# Side-chain changes in a minibinder against a Naegleria acyl carrier protein

The target is an acyl carrier protein from Naegleria, or possibly one domain of it.

Target sequence: MLNRLARASRGIHHQISTPLIINQTRFYSNSPSYPKNVIEQKVIEILTKHDNIKTTPTGTSHLVKDLGLDSLDSAEIIHEVENEFVLEINDDVAFQLQSVPQIVEFVYKETHHH

Starting binder sequence: SLNITYPGEYELKNPPPNDEEKLKEKIKETNFNDLSEEEMVEKLKEIFYNMGPEEVEAEIIYKGERLKVRFYYSIKEKDGKLYYRYLIRIRR

A model of the two together, with the target as the first chain:
Amino acid sequence: MLNRLARASRGIHHQISTPLIINQTRFYSNSPSYPKNVIEQKVIEILTKHDNIKTTPTGTSHLVKDLGLDSLDSAEIIHEVENEFVLEINDDVAFQLQSVPQIVEFVYKETHHH
Amino acid sequence: SLNITYPGEYELKNPPPNDEEKLKEKIKETNFNDLSEEEMVEKLKEIFYNMGPEEVEAEIIYKGERLKVRFYYSIKEKDGKLYYRYLIRIRR
């Protein structure tokens, strides 16, 4: 069967999206067991680099209320957190991570449980 | 496990429609099994862009696996122009 679904263009220019990320070939990396202050610093760095940040993030920032992010922005932030700490965050959990402290606490628990 | 996150942005001349019922119908009509991962993502972008609400989840069958697809989009204005931003997450 030919894949004959036509690409429908409605006067929209498709930007080349980021490359499709295929499952990793990375070797062992245990470095994600950081103390909370390091996790917080890394989370703040992720937020600071995000294009749609309205204000300077801090260790107490709420993603929506303080930083002005929408649900797409929040999902992008969580994806960057997954990459930084080598985690897979279930979507139901990701929706509950609405602030820097909540993200830091979650990452700490996930990277330090035995 | 399959874990794809695929962001993008481009200028819009018109807002996309917002019809979740049509989105679900289009997903059901589409056979993803013969597509590469890149082709599957491109097809999902076309389906979601034209028909989806700002956030929706659907399930697809891809090469014998049931995958959850979550699509986010937002429209923002910069310098008097509208931009469509989107994110597709595909997970088991």

All structures and effects on binding described here are computed, and none has been tested by experiment.

## Trial 1: K13N and E37I

In the model, K13N and E37I render the binder no more or less sticky toward the target. The binder's loop residue Lys13 only grazes target Gly11, and Asn13 makes no lasting contact. Position 37, in helix 2, has no steady partner as either Glu or Ile. The pose shifts, but the starting design remains the reference, the best design so far.

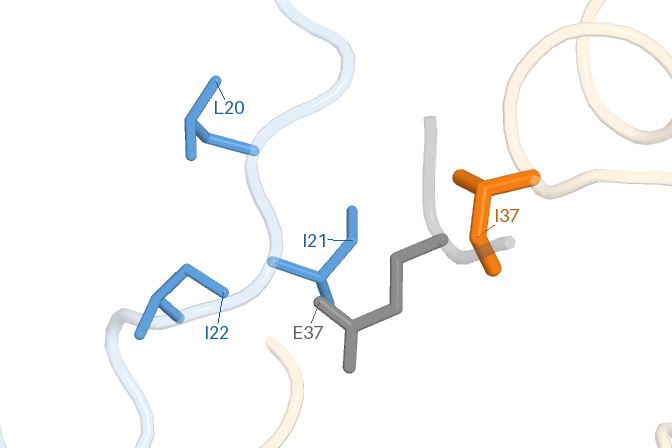
E37I near target Leu20, Ile21 and Ile22, with the old side chain gray, the new one orange and target residues blue. Dashes in these pictures mark polar contacts in a single prediction; the discussion ignores those that don't recur across predictions.

## Trial 2: N50D

For N50D, computed binding is essentially unaltered. Neither Asn nor Asp at this position in binder helix 2 holds a steady target contact, which probably explains why the added charge matters little. The change is not kept.

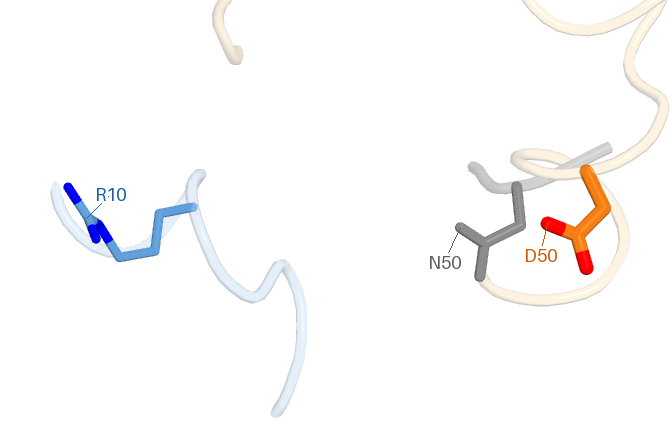
N50D with target Arg10.

## Trial 3: K76R

With K76R, predicted affinity improves. Lys76, in binder strand 3, hydrogen-bonds to target Asn52. In a different pose, Arg76 packs against Asn52 and forms salt bridges with target Asp70 and Asp73. Both side chains are positive, so the gain probably reflects arginine's reach and its broad guanidinium group, which can span neighboring carboxylates. This variant becomes the reference.

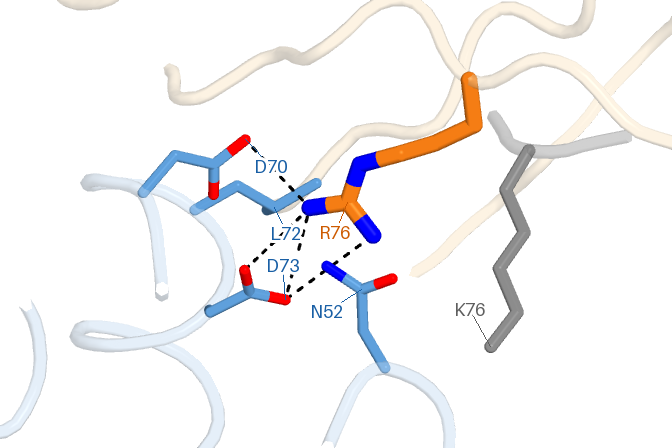
K76R with target Asn52, Asp70, Leu72 and Asp73.

## Trial 4: Y72L and R85L

With Y72L and R85L, the binder is predicted to grip the target far worse. In the reference, Tyr72 in strand 3 rests against the target's helical Ser71, Leu72 and Ala75. Arg85 in strand 4 pairs with target Asp51 and Glu76 and also lies against Leu72.

The variant cannot be placed with confidence, so its contacts are unknown. Leucine offers neither a broad ring nor a charge, and either loss could be responsible. Both changes are dropped.

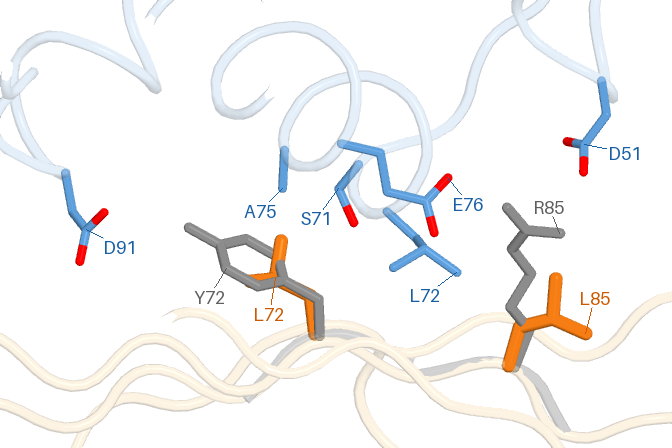
Y72L and R85L laid onto the reference pose, with target Asp51, Ser71, Leu72, Ala75, Glu76 and Asp91.

## Trial 5: P7R and E54D

The modeled complex suggests that P7R and E54D leave binding about unchanged. Pro7 in binder strand 1 has no steady partner, whereas Arg7 forms a salt bridge with target Glu80. Loop position 54 makes no lasting contact before or after. The new bridge brings no net benefit in this pairing, and the reference stands.

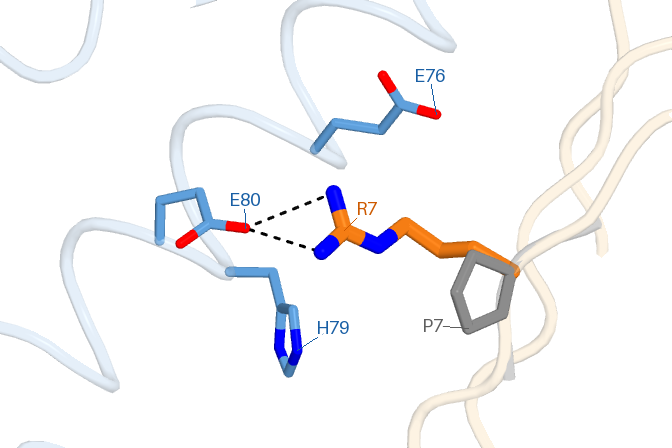
P7R, the old binder laid onto the new pose, with target Glu76, His79 and Glu80.

## Trial 6: I4V and R76K

The binder bearing I4V and R76K is expected to stick less well than the reference. Val4 in strand 1 newly brushes target Asn3, while Lys76 loses the bridges to target Asp70 and Asp73 and only skims Asn52. As the pose shifts, binder Arg85 trades target Asp51 for Asp73, and Arg91 loses target Glu82. Together with trial 3, this points to the return of lysine as the likely cost. Neither change is kept.

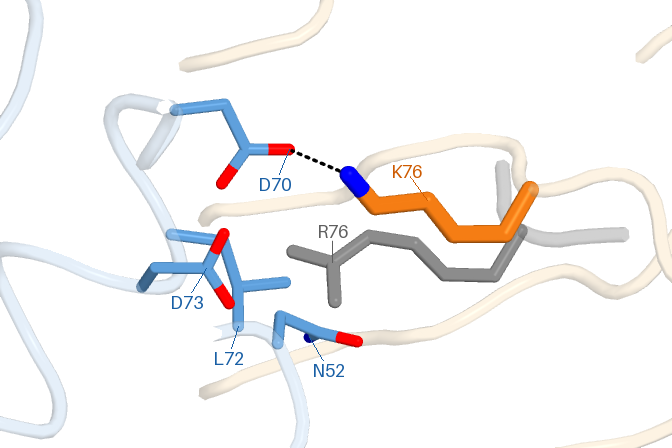
R76K with target Asn52, Asp70, Leu72 and Asp73.

## Trial 7: E38A and R76D

E38A and R76D make the modeled binder less sticky toward the target. Position 38 in helix 2 has no steady contact in either the reference or the variant. Asp76 gives up the arginine's salt bridges and barely reaches target Asn52 in a different pose. A short, negative side chain plausibly suits target Asp70 and Asp73 poorly, although its effect is not isolated here. The reference is retained.

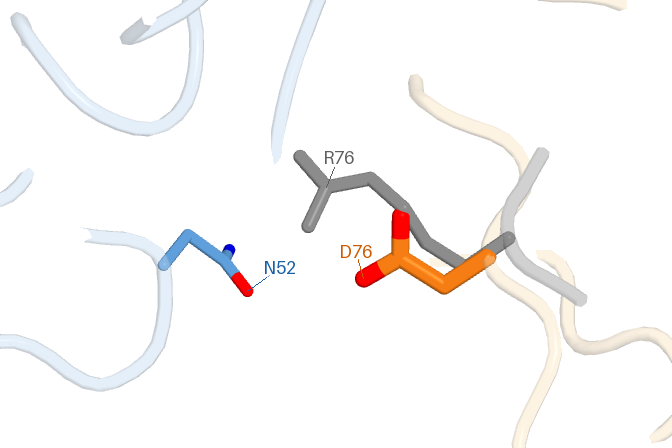
R76D, the old binder laid onto the new pose, with target Asn52.

## Trial 8: S74K and R89Y

Computed binding is much weaker for S74K and R89Y. In the reference, Ser74 in strand 3 hydrogen-bonds to target Asp70 and sits against Leu72. Arg89 in strand 4 bridges target Glu82 and Asp91 and hydrogen-bonds to the backbone of target Ile89.

No reliable pose emerges for the variant. Lysine may crowd the space that serine fills, and tyrosine cannot replace arginine's charge, but the effects cannot be separated. Both changes are discarded.

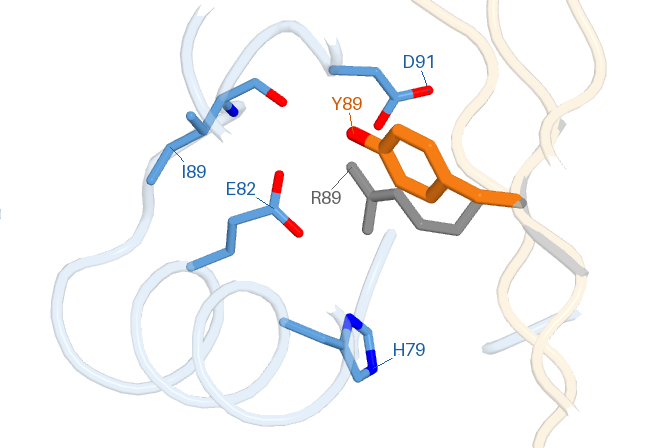
R89Y laid onto the reference pose, with target His79, Glu82, Ile89 and Asp91.

## Trial 9: P7R and K45R

For P7R with K45R, predicted affinity rises. Binder Arg7 again bridges to target Glu80, and Arg45 in helix 2 lightly touches the target's own Arg7, where Lys45 had no steady contact. The pose shifts, adding a hydrogen bond from binder Glu55 to target Ser71 and a salt bridge from binder Arg91 to target Glu88.

The Glu80 bridge also formed in trial 5 without net benefit, so it seems insufficient as an explanation. Both changes enter the reference.

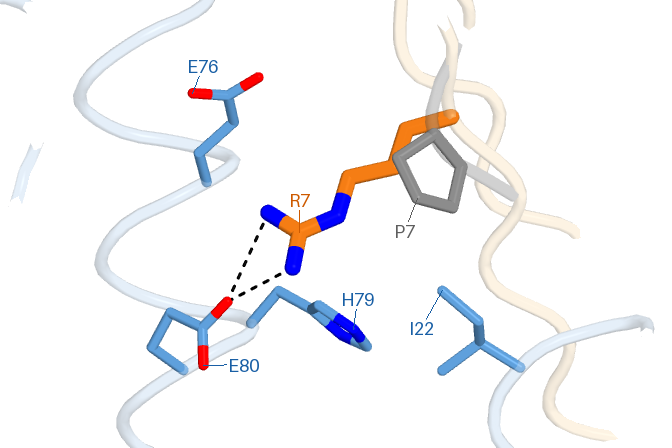
P7R, the old binder laid onto the new pose, with target Ile22, Glu76, His79 and Glu80.

## Trial 10: R70Q and R89K

With R70Q and R89K, the binder's predicted grip is worse. Gln70 in strand 3 keeps the arginine's packing against target Asp91 and also meets Phe95, as binder Tyr72 now does. Lys89 retains the bridge to target Glu82 but loses Asp91 and the Ile89 backbone. As at position 76, lysine seems unable to serve several partners at once, though the charge removed at position 70 may also matter. Neither change is kept.

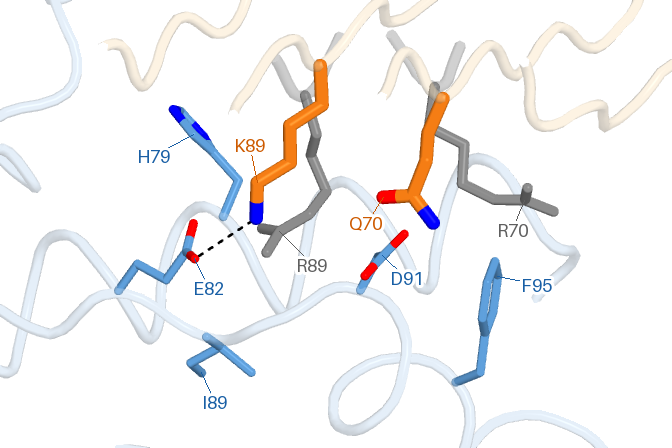
R70Q and R89K with target His79, Glu82, Ile89, Asp91 and Phe95.

## Trial 11: R7T and E55W

The model suggests that R7T and E55W loosen binding. Thr7 loses target Glu80 and only grazes Glu76. Trp55 in strand 2 exchanges the glutamate's hydrogen bond to target Ser71 for packing on Phe95.

In the shifted pose, binder Glu54 takes over Ser71 and Arg70 pairs with target Asp92, but Arg91 loses target Glu82, Glu88 and the Ile89 backbone. Those losses may outweigh the new contacts. The reference stands.

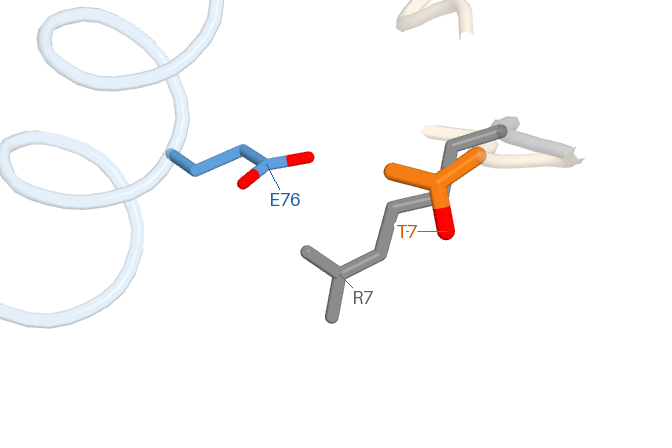
R7T, the old binder laid onto the new pose, with target Glu76.

## Trial 12: Y10I and E11P

The binder bearing Y10I and E11P is expected to stick better than the reference. Neither of these strand 1 positions has a steady target contact beforehand, and afterward Ile10 merely brushes target Ala6. The pose shifts, but the contacts do not explain the gain. Both changes are carried forward.

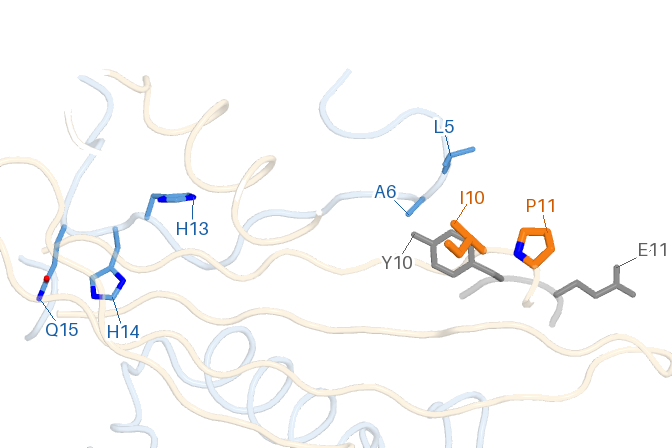
Y10I and E11P with target Leu5, Ala6, His13, His14 and Gln15.

## Trial 13: E37Q and Y86R

In the model, E37Q and Y86R render the binder far less sticky. Position 37 still has no steady partner, and position 86 in strand 4 only skims target Leu72 as either residue. With a shift in pose, binder Arg7 moves from target Glu80 to Glu76, Tyr72 leaves target Ser71, and Arg70 leaves target Asp91, although binder Arg85 and Leu87 gain contacts.

Strand side chains alternate direction, so residue 86 probably faces the binder's interior, where a charge could unsettle the sheet. Both changes are dropped.

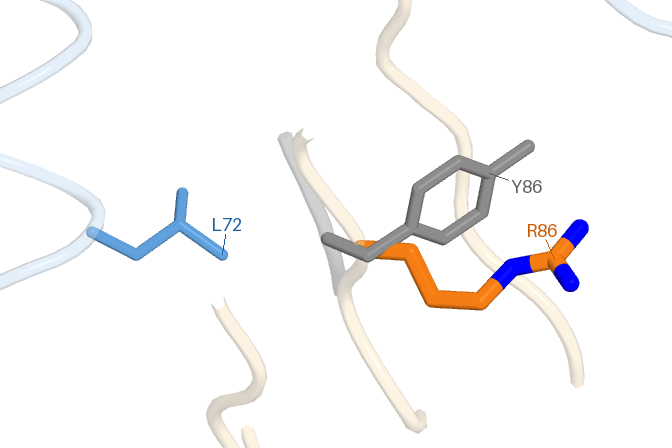
Y86R, the old binder laid onto the new pose, with target Leu72.

## Trial 14: E55P and R91L

Weaker binding is computed for E55P and R91L. Pro55 packs against target Ser71 and Phe95, where Glu55 now only brushes Ser71. Leu91 in strand 4 rests on target Asp91 but forfeits the arginine's bridges to target Glu82 and Glu88. Binder Asn3 gains a hydrogen bond to the target's Ile89 backbone. Nonpolar packing seems a poor exchange in this acidic region, though proline could also strain strand 2. The reference is retained.

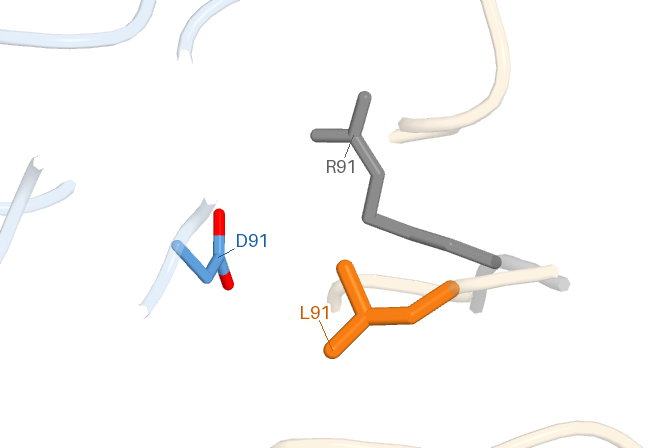
R91L, the old binder laid onto the new pose, with target Asp91.

## Trial 15: N3D

With N3D, predicted affinity is about maintained. Asn3 in binder strand 1 lightly touches target Glu88, and Asp3 places a like charge beside it. Binder Arg89 also loses its bridge to target Asp91. Both look unfavorable, so the contacts do not account for the even result. The change is not kept.

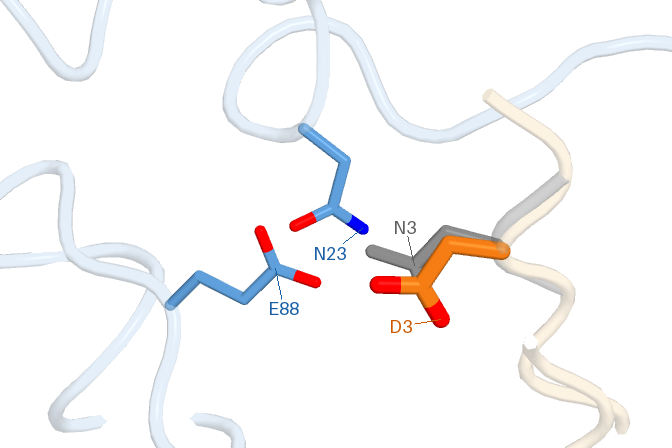
N3D, the old binder laid onto the new pose, with target Asn23 and Glu88.

## Trial 16: R45K and Y86F

With R45K and Y86F, the binder is predicted to grip the target worse. Position 45 has no steady contact as either residue, and Phe86 grazes target Leu72 just as Tyr86 does. The shifted pose even adds a hydrogen bond from binder Asn3 to target Glu88, leaving the loss unexplained. The reference stands.

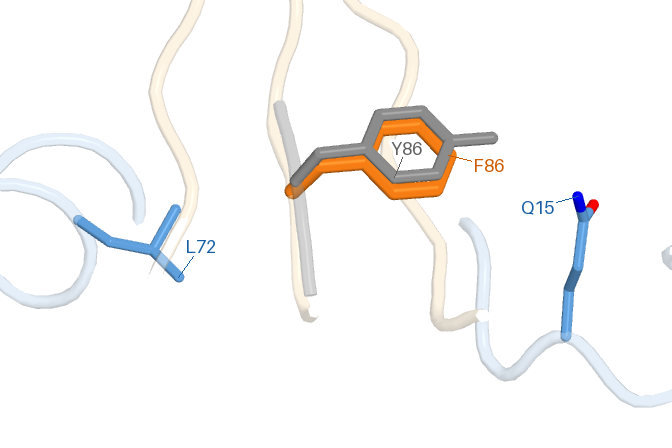
Y86F, the old binder laid onto the new pose, with target Gln15 and Leu72.

## Trial 17: R7Q and Y86F

The modeled complex suggests that R7Q and Y86F tighten binding. Gln7 gives up the bridge to target Glu80 and only brushes Glu76 and His79, while Phe86 still skims target Leu72. The contacts do not explain the gain, but they show that the Glu80 bridge is dispensable in the model. Since Phe86 is tolerated here, R45K may be behind the loss in trial 16. This variant becomes the reference.

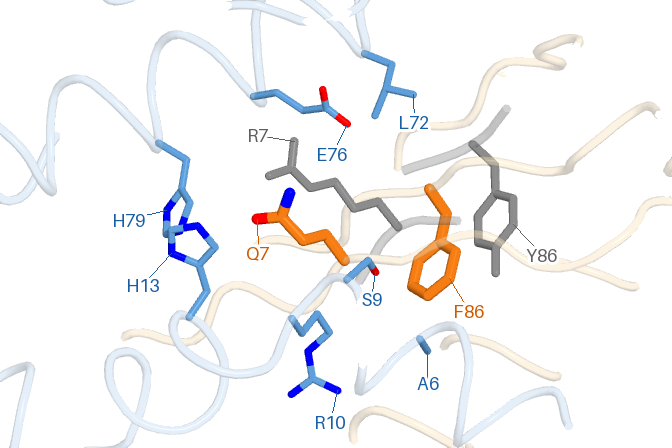
R7Q and Y86F with target residues including Leu72, Glu76 and His79.

## The resulting design

The trial 17 variant is the best overall, with a confidently modeled interface and predicted binding far stronger than at the start. It carries P7Q, Y10I, E11P, K45R, K76R and Y86F.

Final binder sequence: SLNITYQGEIPLKNPPPNDEEKLKEKIKETNFNDLSEEEMVEKLREIFYNMGPEEVEAEIIYKGERLKVRFYYSIREKDGKLYYRFLIRIRR

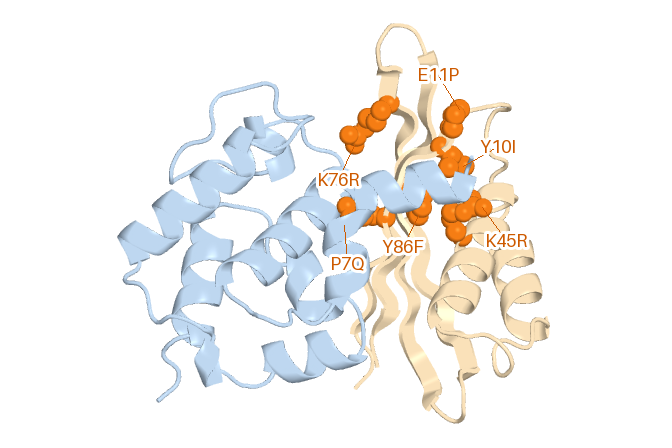
The whole final complex, target pale blue and binder pale orange, with side chains that differ from the start as orange spheres.

## What the target favors

The predictions favor a sheet that presents arginines to the target's acidic surface. Binder Arg76 serves target Asp70 and Asp73, Arg85 serves Asp51 and Glu76, Arg89 serves Glu82 and Asp91, and Arg91 also meets Glu82. The evidence is clearest at position 76, where a lone change favors arginine over lysine.

Between these charges, the models favor close packing on the target's helical residues. The aromatic ring of binder Tyr72 covers target Ser71, Leu72 and Ala75, and binder Leu87 lies against Ala75 and Glu76. Small hydroxyl side chains fit alongside, with binder Ser74 bonding to target Asp70 and Thr5 to His79. Away from direct contact, the preferred design has arginine at position 45 and an aromatic residue at 86, while position 7 needs no charge.

The predictions argue against replacing the arginines of strands 3 and 4 with lysine, neutral or acidic residues, especially in exchange for nonpolar contact near target Asp91 and Phe95. They also caution against shrinking position 72, enlarging 74 or charging 86, though each of those changes was tested only alongside another.